Interviewer: This site offers an exposed strand, with backbone groups that need hydrogen-bond partners and hydrophobic side chains bordered by charged loops. A binder has to satisfy both kinds of chemistry. The target is a mannose-6-phosphate isomerase type II C-terminal domain-containing protein.

Its sequence is: MQTPKPYREERPWGEELWVSNDRPSMVKILSIKPHEELSLQYHRNRDEFWHVISGDGTAIVDNDHVSLKAGVDQFVPKGINHRLMGGVMELIILELSFGEFDEKDIIRLEDKYGRIT

The starting 94-residue minibinder is: GPPLERERLDLELGGGMVLRTVFERYPSDVVVTFYIVPSPDPDRPALSEAELEEALAGYWARVLRELRRFGADNEAADRALEAAFVAYVRRAMQ

How do they meet?

Designer: The binder's third strand pairs with that target strand, and its second helix lies against the neighbouring sheet. Every structure and outcome here is computed, and none is measured. Each variant is compared with the template, the best design so far.

Interviewer: Binder Asp29, on the pairing strand, touches target Ile32 and Leu38, while binder Val30 pairs with target Ser31. Would Asp29Asn with Val30Met leave binding unaffected?

Designer: No, predicted binding drops. The variant has no reliable placement on the target, so contacts cannot explain the loss or assign it to either substitution.

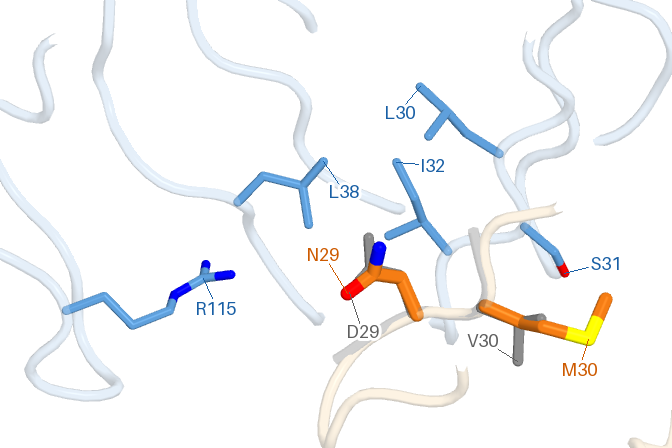
Asp29Asn and Val30Met near target Ser31, Ile32 and Leu38, with old side chains gray, new ones orange and target residues blue. Here and below, any dashes link polar atoms that lie close in one sampled model; a bond that most other predictions lack is treated as absent in the text.

Interviewer: Binder Val32 pairs with target Ile29, and Ala80 in the binder's helix touches target Ile53. Does combining Asp29Pro, Val32Leu and Ala80Ser strengthen the hold?

Designer: No, the predicted hold weakens, and the docking is uncertain. Proline's constrained backbone may suit the strand poorly, though the other substitutions could contribute.

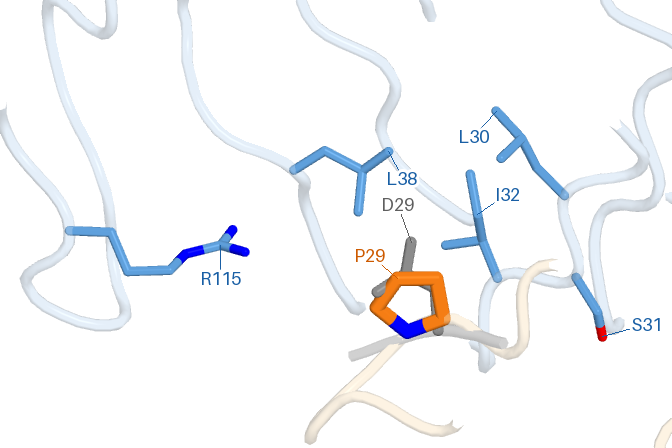
Asp29Pro beside target Ser31, Ile32 and Leu38.

Interviewer: Binder Ser28, in the loop before that strand, bonds backbone to backbone with target Lys33 and touches target Glu36 and Tyr113. I only have budget for improvements. Does Ser28Gly qualify?

Designer: It doesn't; computed binding goes down, with no dependable bound structure. Glycine may leave the loop too flexible to present its backbone to the target.

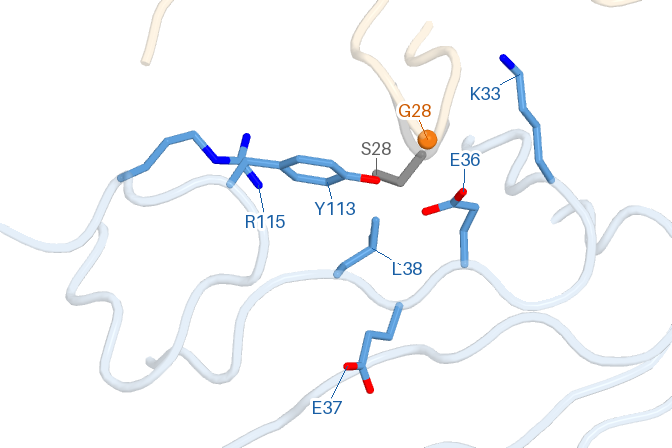
Ser28Gly beside target Lys33, Glu36 and Tyr113.

Interviewer: Consider Ser28Arg, Phe34Tyr and Ala84Val. Binder Phe34 pairs with and rests against target Val27, which binder Ala84 only grazes. Does this set raise, lower or preserve binding?

Designer: It lowers predicted binding and leaves the arrangement unresolved. Arginine might crowd the loop, but its effect is not isolated.

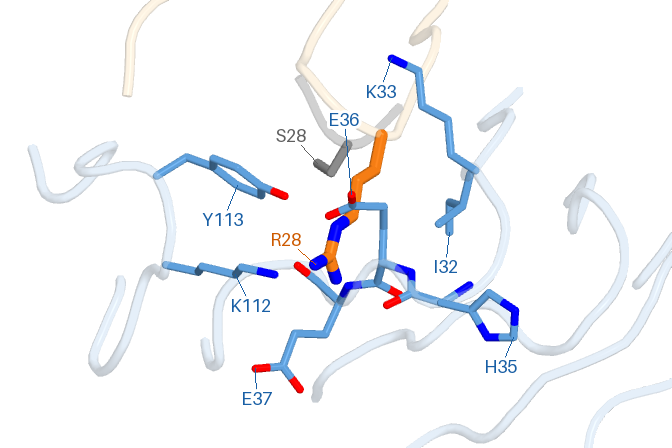
Ser28Arg, overlaid on the template's pose, near target Lys33, Glu36 and Tyr113.

Interviewer: Compare Ser28Asp alone with the template, whose serine lies against target Glu36. Which binds more tightly?

Designer: The template, by a large predicted margin. No trustworthy complex emerges, but a plausible cause is repulsion between the new carboxylate and target Glu36 and Glu37.

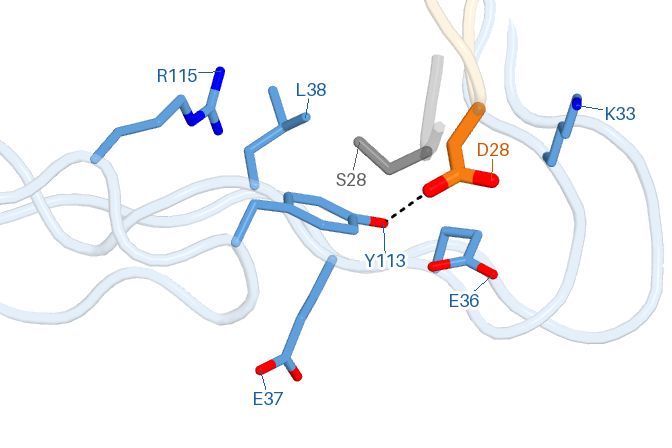
Ser28Asp near target Lys33, Glu36 and Glu37.

Interviewer: Return to the binder aspartate against target Ile32 and Leu38. In what direction, if any, would Asp29Ala move binding?

Designer: Upward in the prediction, so this becomes the template. Alanine keeps the Ile32 contact and gives up Leu38, while binder Tyr88 gains a hydrogen bond to the backbone of target Ser25. A small nonpolar group probably suits this hydrophobic spot because it avoids the cost of stripping water from a polar one.

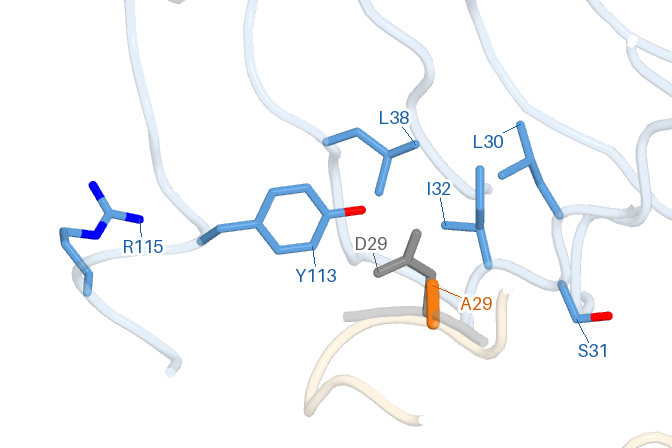
Asp29Ala beside target Ile32 and Leu38.

Interviewer: Binder Ser28 now meets target Lys33 and Glu36, and binder Ala80 still touches target Ile53. Is it true that Ser28Ala with Ala80Gln would leave binding unaffected?

Designer: No, modelled binding rises, and both are carried forward. Ala28 keeps the serine's contacts and adds target Tyr113, while Gln80 stays against Ile53. Better loop packing or glutamine's longer reach could be responsible.

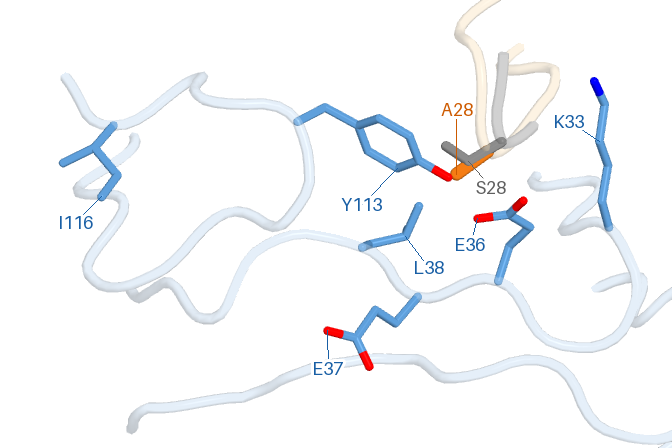
Ser28Ala beside target Lys33, Glu36 and Tyr113.

Interviewer: Binder Glu12, in the first strand, has no lasting target contact, and binder Val30 pairs with target Ser31. Do Glu12Asp and Val30Ile strengthen the hold?

Designer: No, binding is predicted to weaken. Asp12 stays out of contact, Ile30 keeps the pairing, and the backbone of binder Ala92 gains a hydrogen bond to target Arg23. These contacts don't account for the decline.

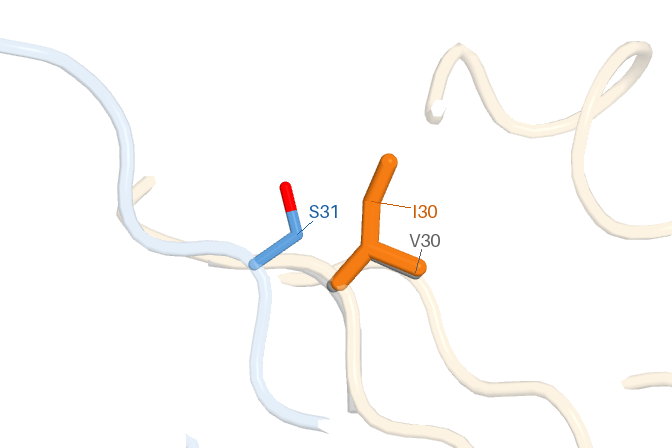
Val30Ile beside target Ser31.

Interviewer: Binder Val32 pairs with and leans on target Ile29, while Ala72, in a binder loop, skims target Ser31 and Glu90. Does Val32Ile with Ala72Thr earn a place in my budget?

Designer: It doesn't; expected binding goes down. Ile32 retains valine's contacts, and Thr72 adds only a glancing touch on target Ile92, so the cause is unclear.

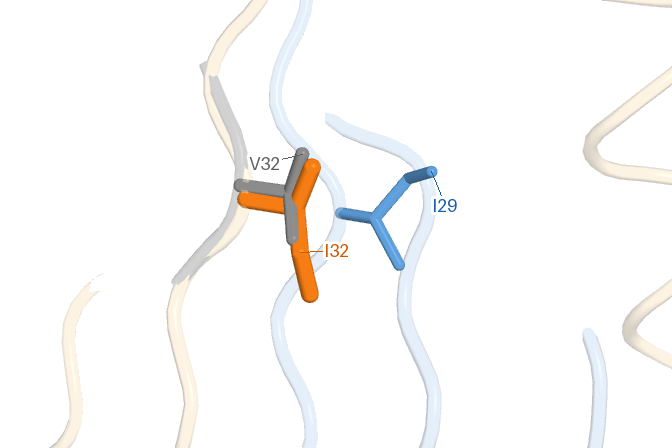
Val32Ile beside target Ile29.

Interviewer: Consider Pro2Arg, Arg8Glu and Ala29Pro. Binder Pro2 and Arg8 make no regular target contact, and binder Ala29 sits against target Ile32. Is binding raised, lowered or preserved?

Designer: Lowered sharply in the prediction, with no settled docking. Both variants with proline at 29 fare worse, which suggests strain at the start of the strand, although neither changes that position alone.

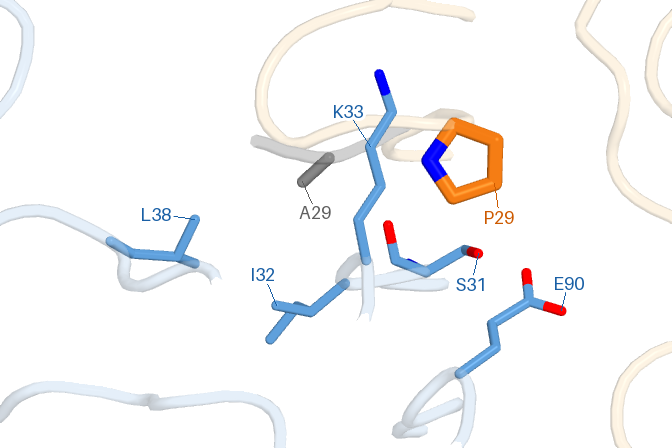
Ala29Pro, overlaid on the template's pose, near target Ser31, Ile32 and Leu38.

Interviewer: Binder Phe34 covers target Val27 and Ile29. Arg91, in the binder's helix, bonds to the backbone of target Asn21 and lies along target Arg23. Which binds more tightly, the template or Phe34Glu with Arg91His?

Designer: Neither; they are predicted to be about equivalent, so the template stays. Glu34 keeps its backbone bond to Val27 but loses the ring's packing, and His91 keeps only Arg23. Binder Phe85 now covers Val27 and Ile29, possibly compensating, while binder Ala77 loses target Ile92.

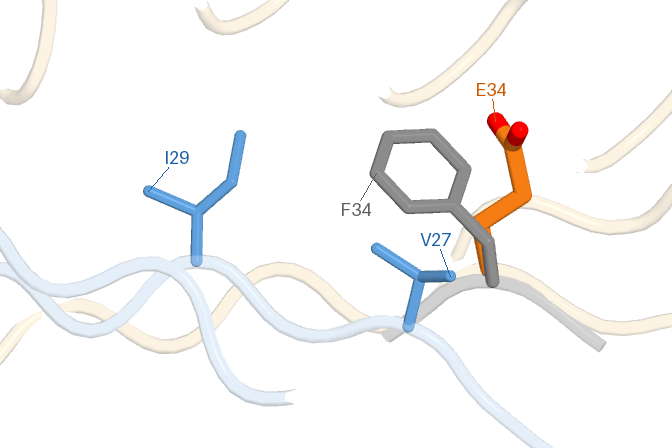
Phe34Glu beside target Val27 and Ile29.

Interviewer: Binder Ala83 is on the same helix, without a persistent target contact. Which way, if any, would Ala83Arg move binding?

Designer: Downward, as modelled. Arginine finds no steady partner on the target either, so the effect may be indirect.

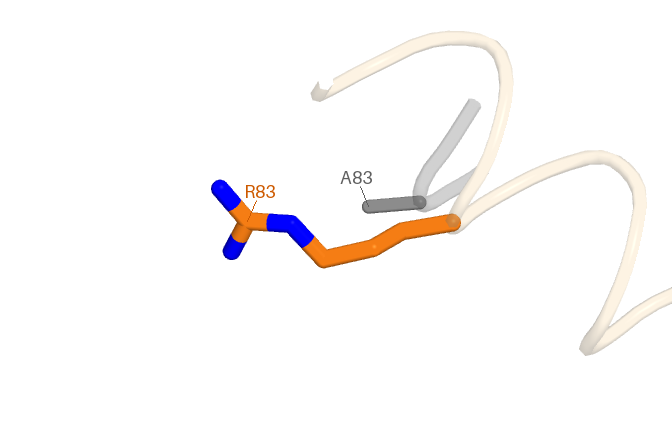
Ala83Arg, with no target residue close enough to draw.

Interviewer: Binder Ala28 meets target Lys33, Glu36 and Tyr113, binder Ala29 meets target Ile32, and binder Arg91 meets target Asn21 and Arg23. Would Ala28Gln, Ala29Tyr and Arg91Lys leave binding unaffected?

Designer: No, predicted binding falls steeply. Gln28 keeps its contacts and Tyr29 adds target Leu38, but Lys91 loses the Asn21 bond and binder Pro27 comes off Tyr113. The His91 variant loses that same bond without an overall penalty, so I suspect the added bulk at 28 and 29.

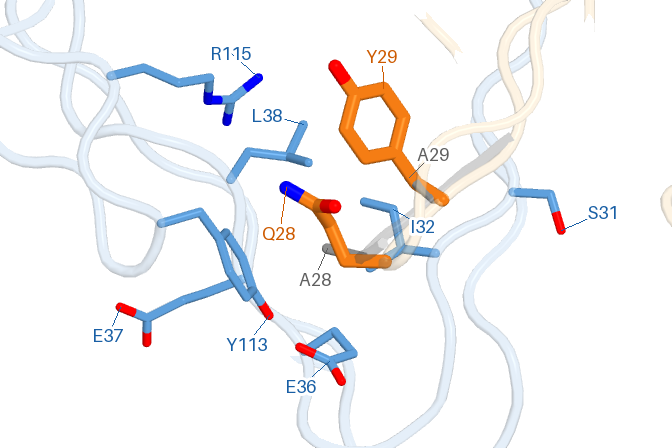
Ala28Gln and Ala29Tyr near target Ile32, Glu36, Leu38 and Tyr113.

Interviewer: Binder Ala72 only brushes target Ser31 and Glu90, binder Phe85 has no stable contact in the template, and binder Arg91 reaches target Asn21 and Arg23. Do Ala72Leu, Phe85Val and Arg91Ala strengthen the hold?

Designer: Yes, predicted binding strengthens greatly, and this is the new template. Leu72 settles against target Ile29 and Ser31, Val85 grazes target Val27, and Ala91 touches Arg23 and hydrogen-bonds to it through its own backbone. Binder Val31 and Tyr88 gain packing against target Lys28 and Ser25, respectively. Leucine may fill a gap while the smaller helix residues allow a closer fit, but the credit belongs to the set.

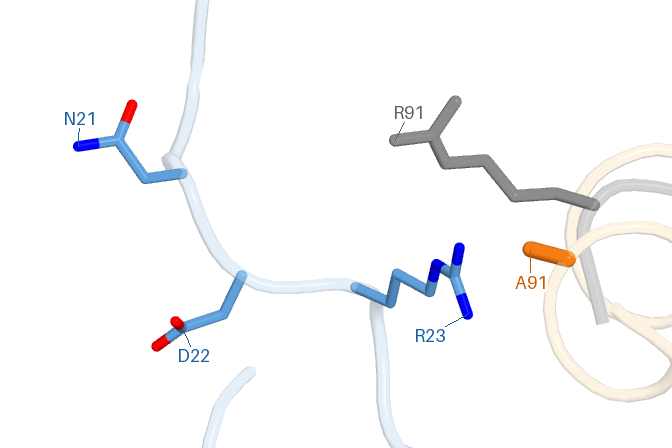
Arg91Ala beside target Asn21, Asp22 and Arg23.

Interviewer: Binder Ala28 still bonds to target Lys33 and touches target Glu36 and Tyr113. Does Ala28Thr qualify for my budget?

Designer: It doesn't; computed binding is flat, and alanine stays. Threonine keeps Lys33 and Glu36 and trades Tyr113 for target Arg115. The loop seems to accept another small, uncharged side chain.

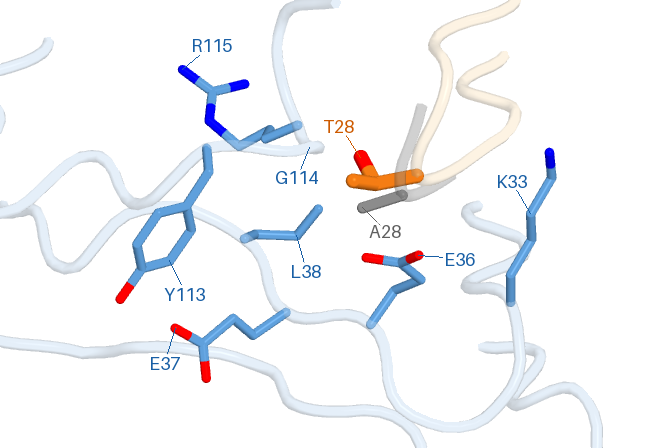
Ala28Thr near target Lys33, Glu36, Tyr113 and Arg115.

Interviewer: Consider Leu81Val, where the binder's helix rests on target Ile29. Does it raise, lower or preserve binding?

Designer: It preserves predicted binding, and the template is unchanged. Valine still reaches Ile29, so a shorter hydrophobic group appears sufficient.

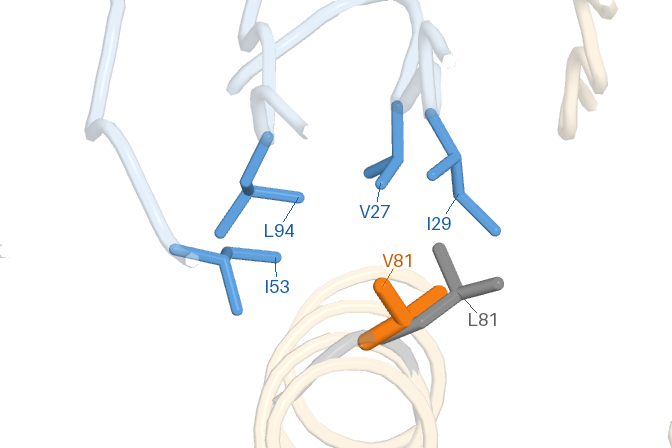
Leu81Val near target Val27, Ile29, Ile53 and Leu94.

Interviewer: Binder Val31 touches target Lys28, and Glu49, in the binder's first helix, has no sustained target contact. Which binds more tightly, Val31Ile with Glu49Asp or the template?

Designer: Neither; the predictions look alike, so the template stands. Ile31 adds target Leu30, and Asp49 remains off the interface. An extra contact need not bring an advantage.

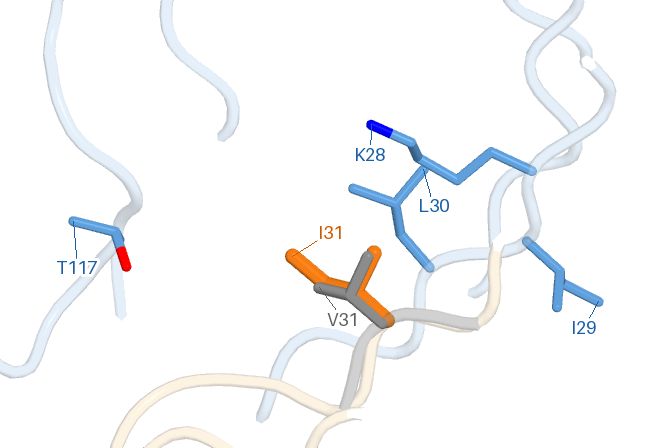
Val31Ile beside target Lys28 and Leu30.

Interviewer: Binder Gly1 just brushes target Arg115. Binder Pro27 bonds through its backbone to target Lys33 and rests on target Tyr113. In what direction would Gly1Ala with Pro27Ile move binding?

Designer: Far downward in the prediction, with no reliable bound arrangement. Proline may hold the loop in shape for those contacts, though Gly1Ala cannot be excluded as a cause.

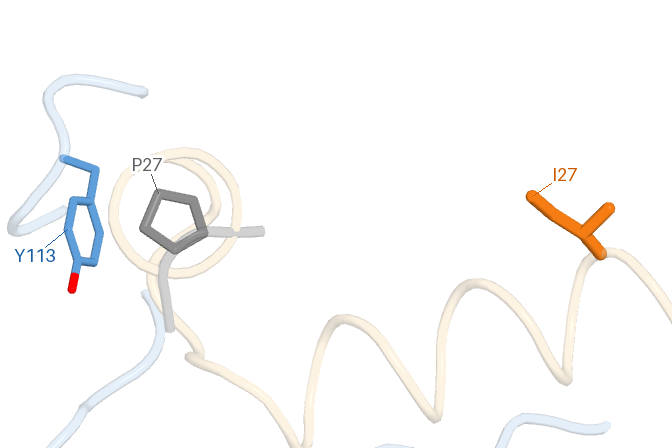
Pro27Ile, overlaid on the template's pose, beside target Tyr113.

Interviewer: Which design ranks highest overall?

Designer: The one carrying Ser28Ala, Asp29Ala, Ala72Leu, Ala80Gln, Phe85Val and Arg91Ala. It is predicted to bind far better than the start, with a confidently modelled interface.

Its sequence is: GPPLERERLDLELGGGMVLRTVFERYPAAVVVTFYIVPSPDPDRPALSEAELEEALAGYWARVLRELRRFGLDNEAADRQLEAAVVAYVRAAMQ

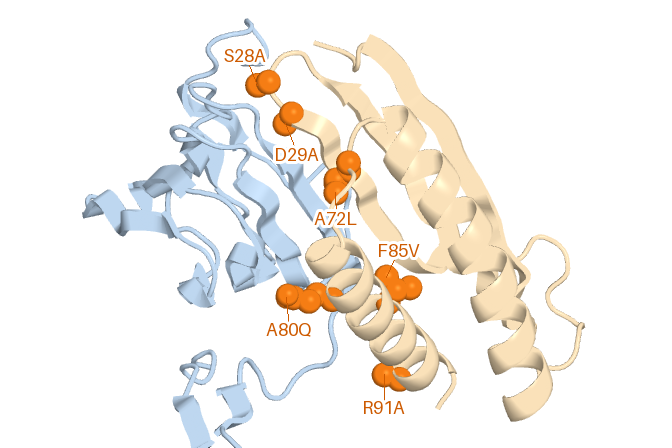
The final complex, with the target pale blue, the binder pale orange and side chains that differ from the start as orange spheres.

Interviewer: What does this target want from a binder?

Designer: The predictions favor backbone pairing from binder positions 28, 30, 32 and 34 to target Lys33, Ser31, Ile29 and Val27, with binder Tyr35 hydrogen-bonding to target Glu103. Leading into that strand, they favor keeping Pro27, a small uncharged side chain such as alanine or threonine at 28, and alanine at 29.

Across the sheet, the favored design places binder Leu72 and a hydrophobic residue at 81, leucine or valine, against target Ile29. Binder Gln80 rests on target Ile53 and bonds to target His51, while binder Tyr88 covers target Pro24, Ser25 and Val27. Smaller residues at binder 85 and 91 are favored together with Leu72.

The predictions argue against glycine or aspartate at binder 28, aspartate at 29 and arginine at 83. With less certainty, because those substitutions come in groups, they also discourage proline at 29, bulky side chains at 28 and 29, and enlarging the binder's valines at 30 and 32.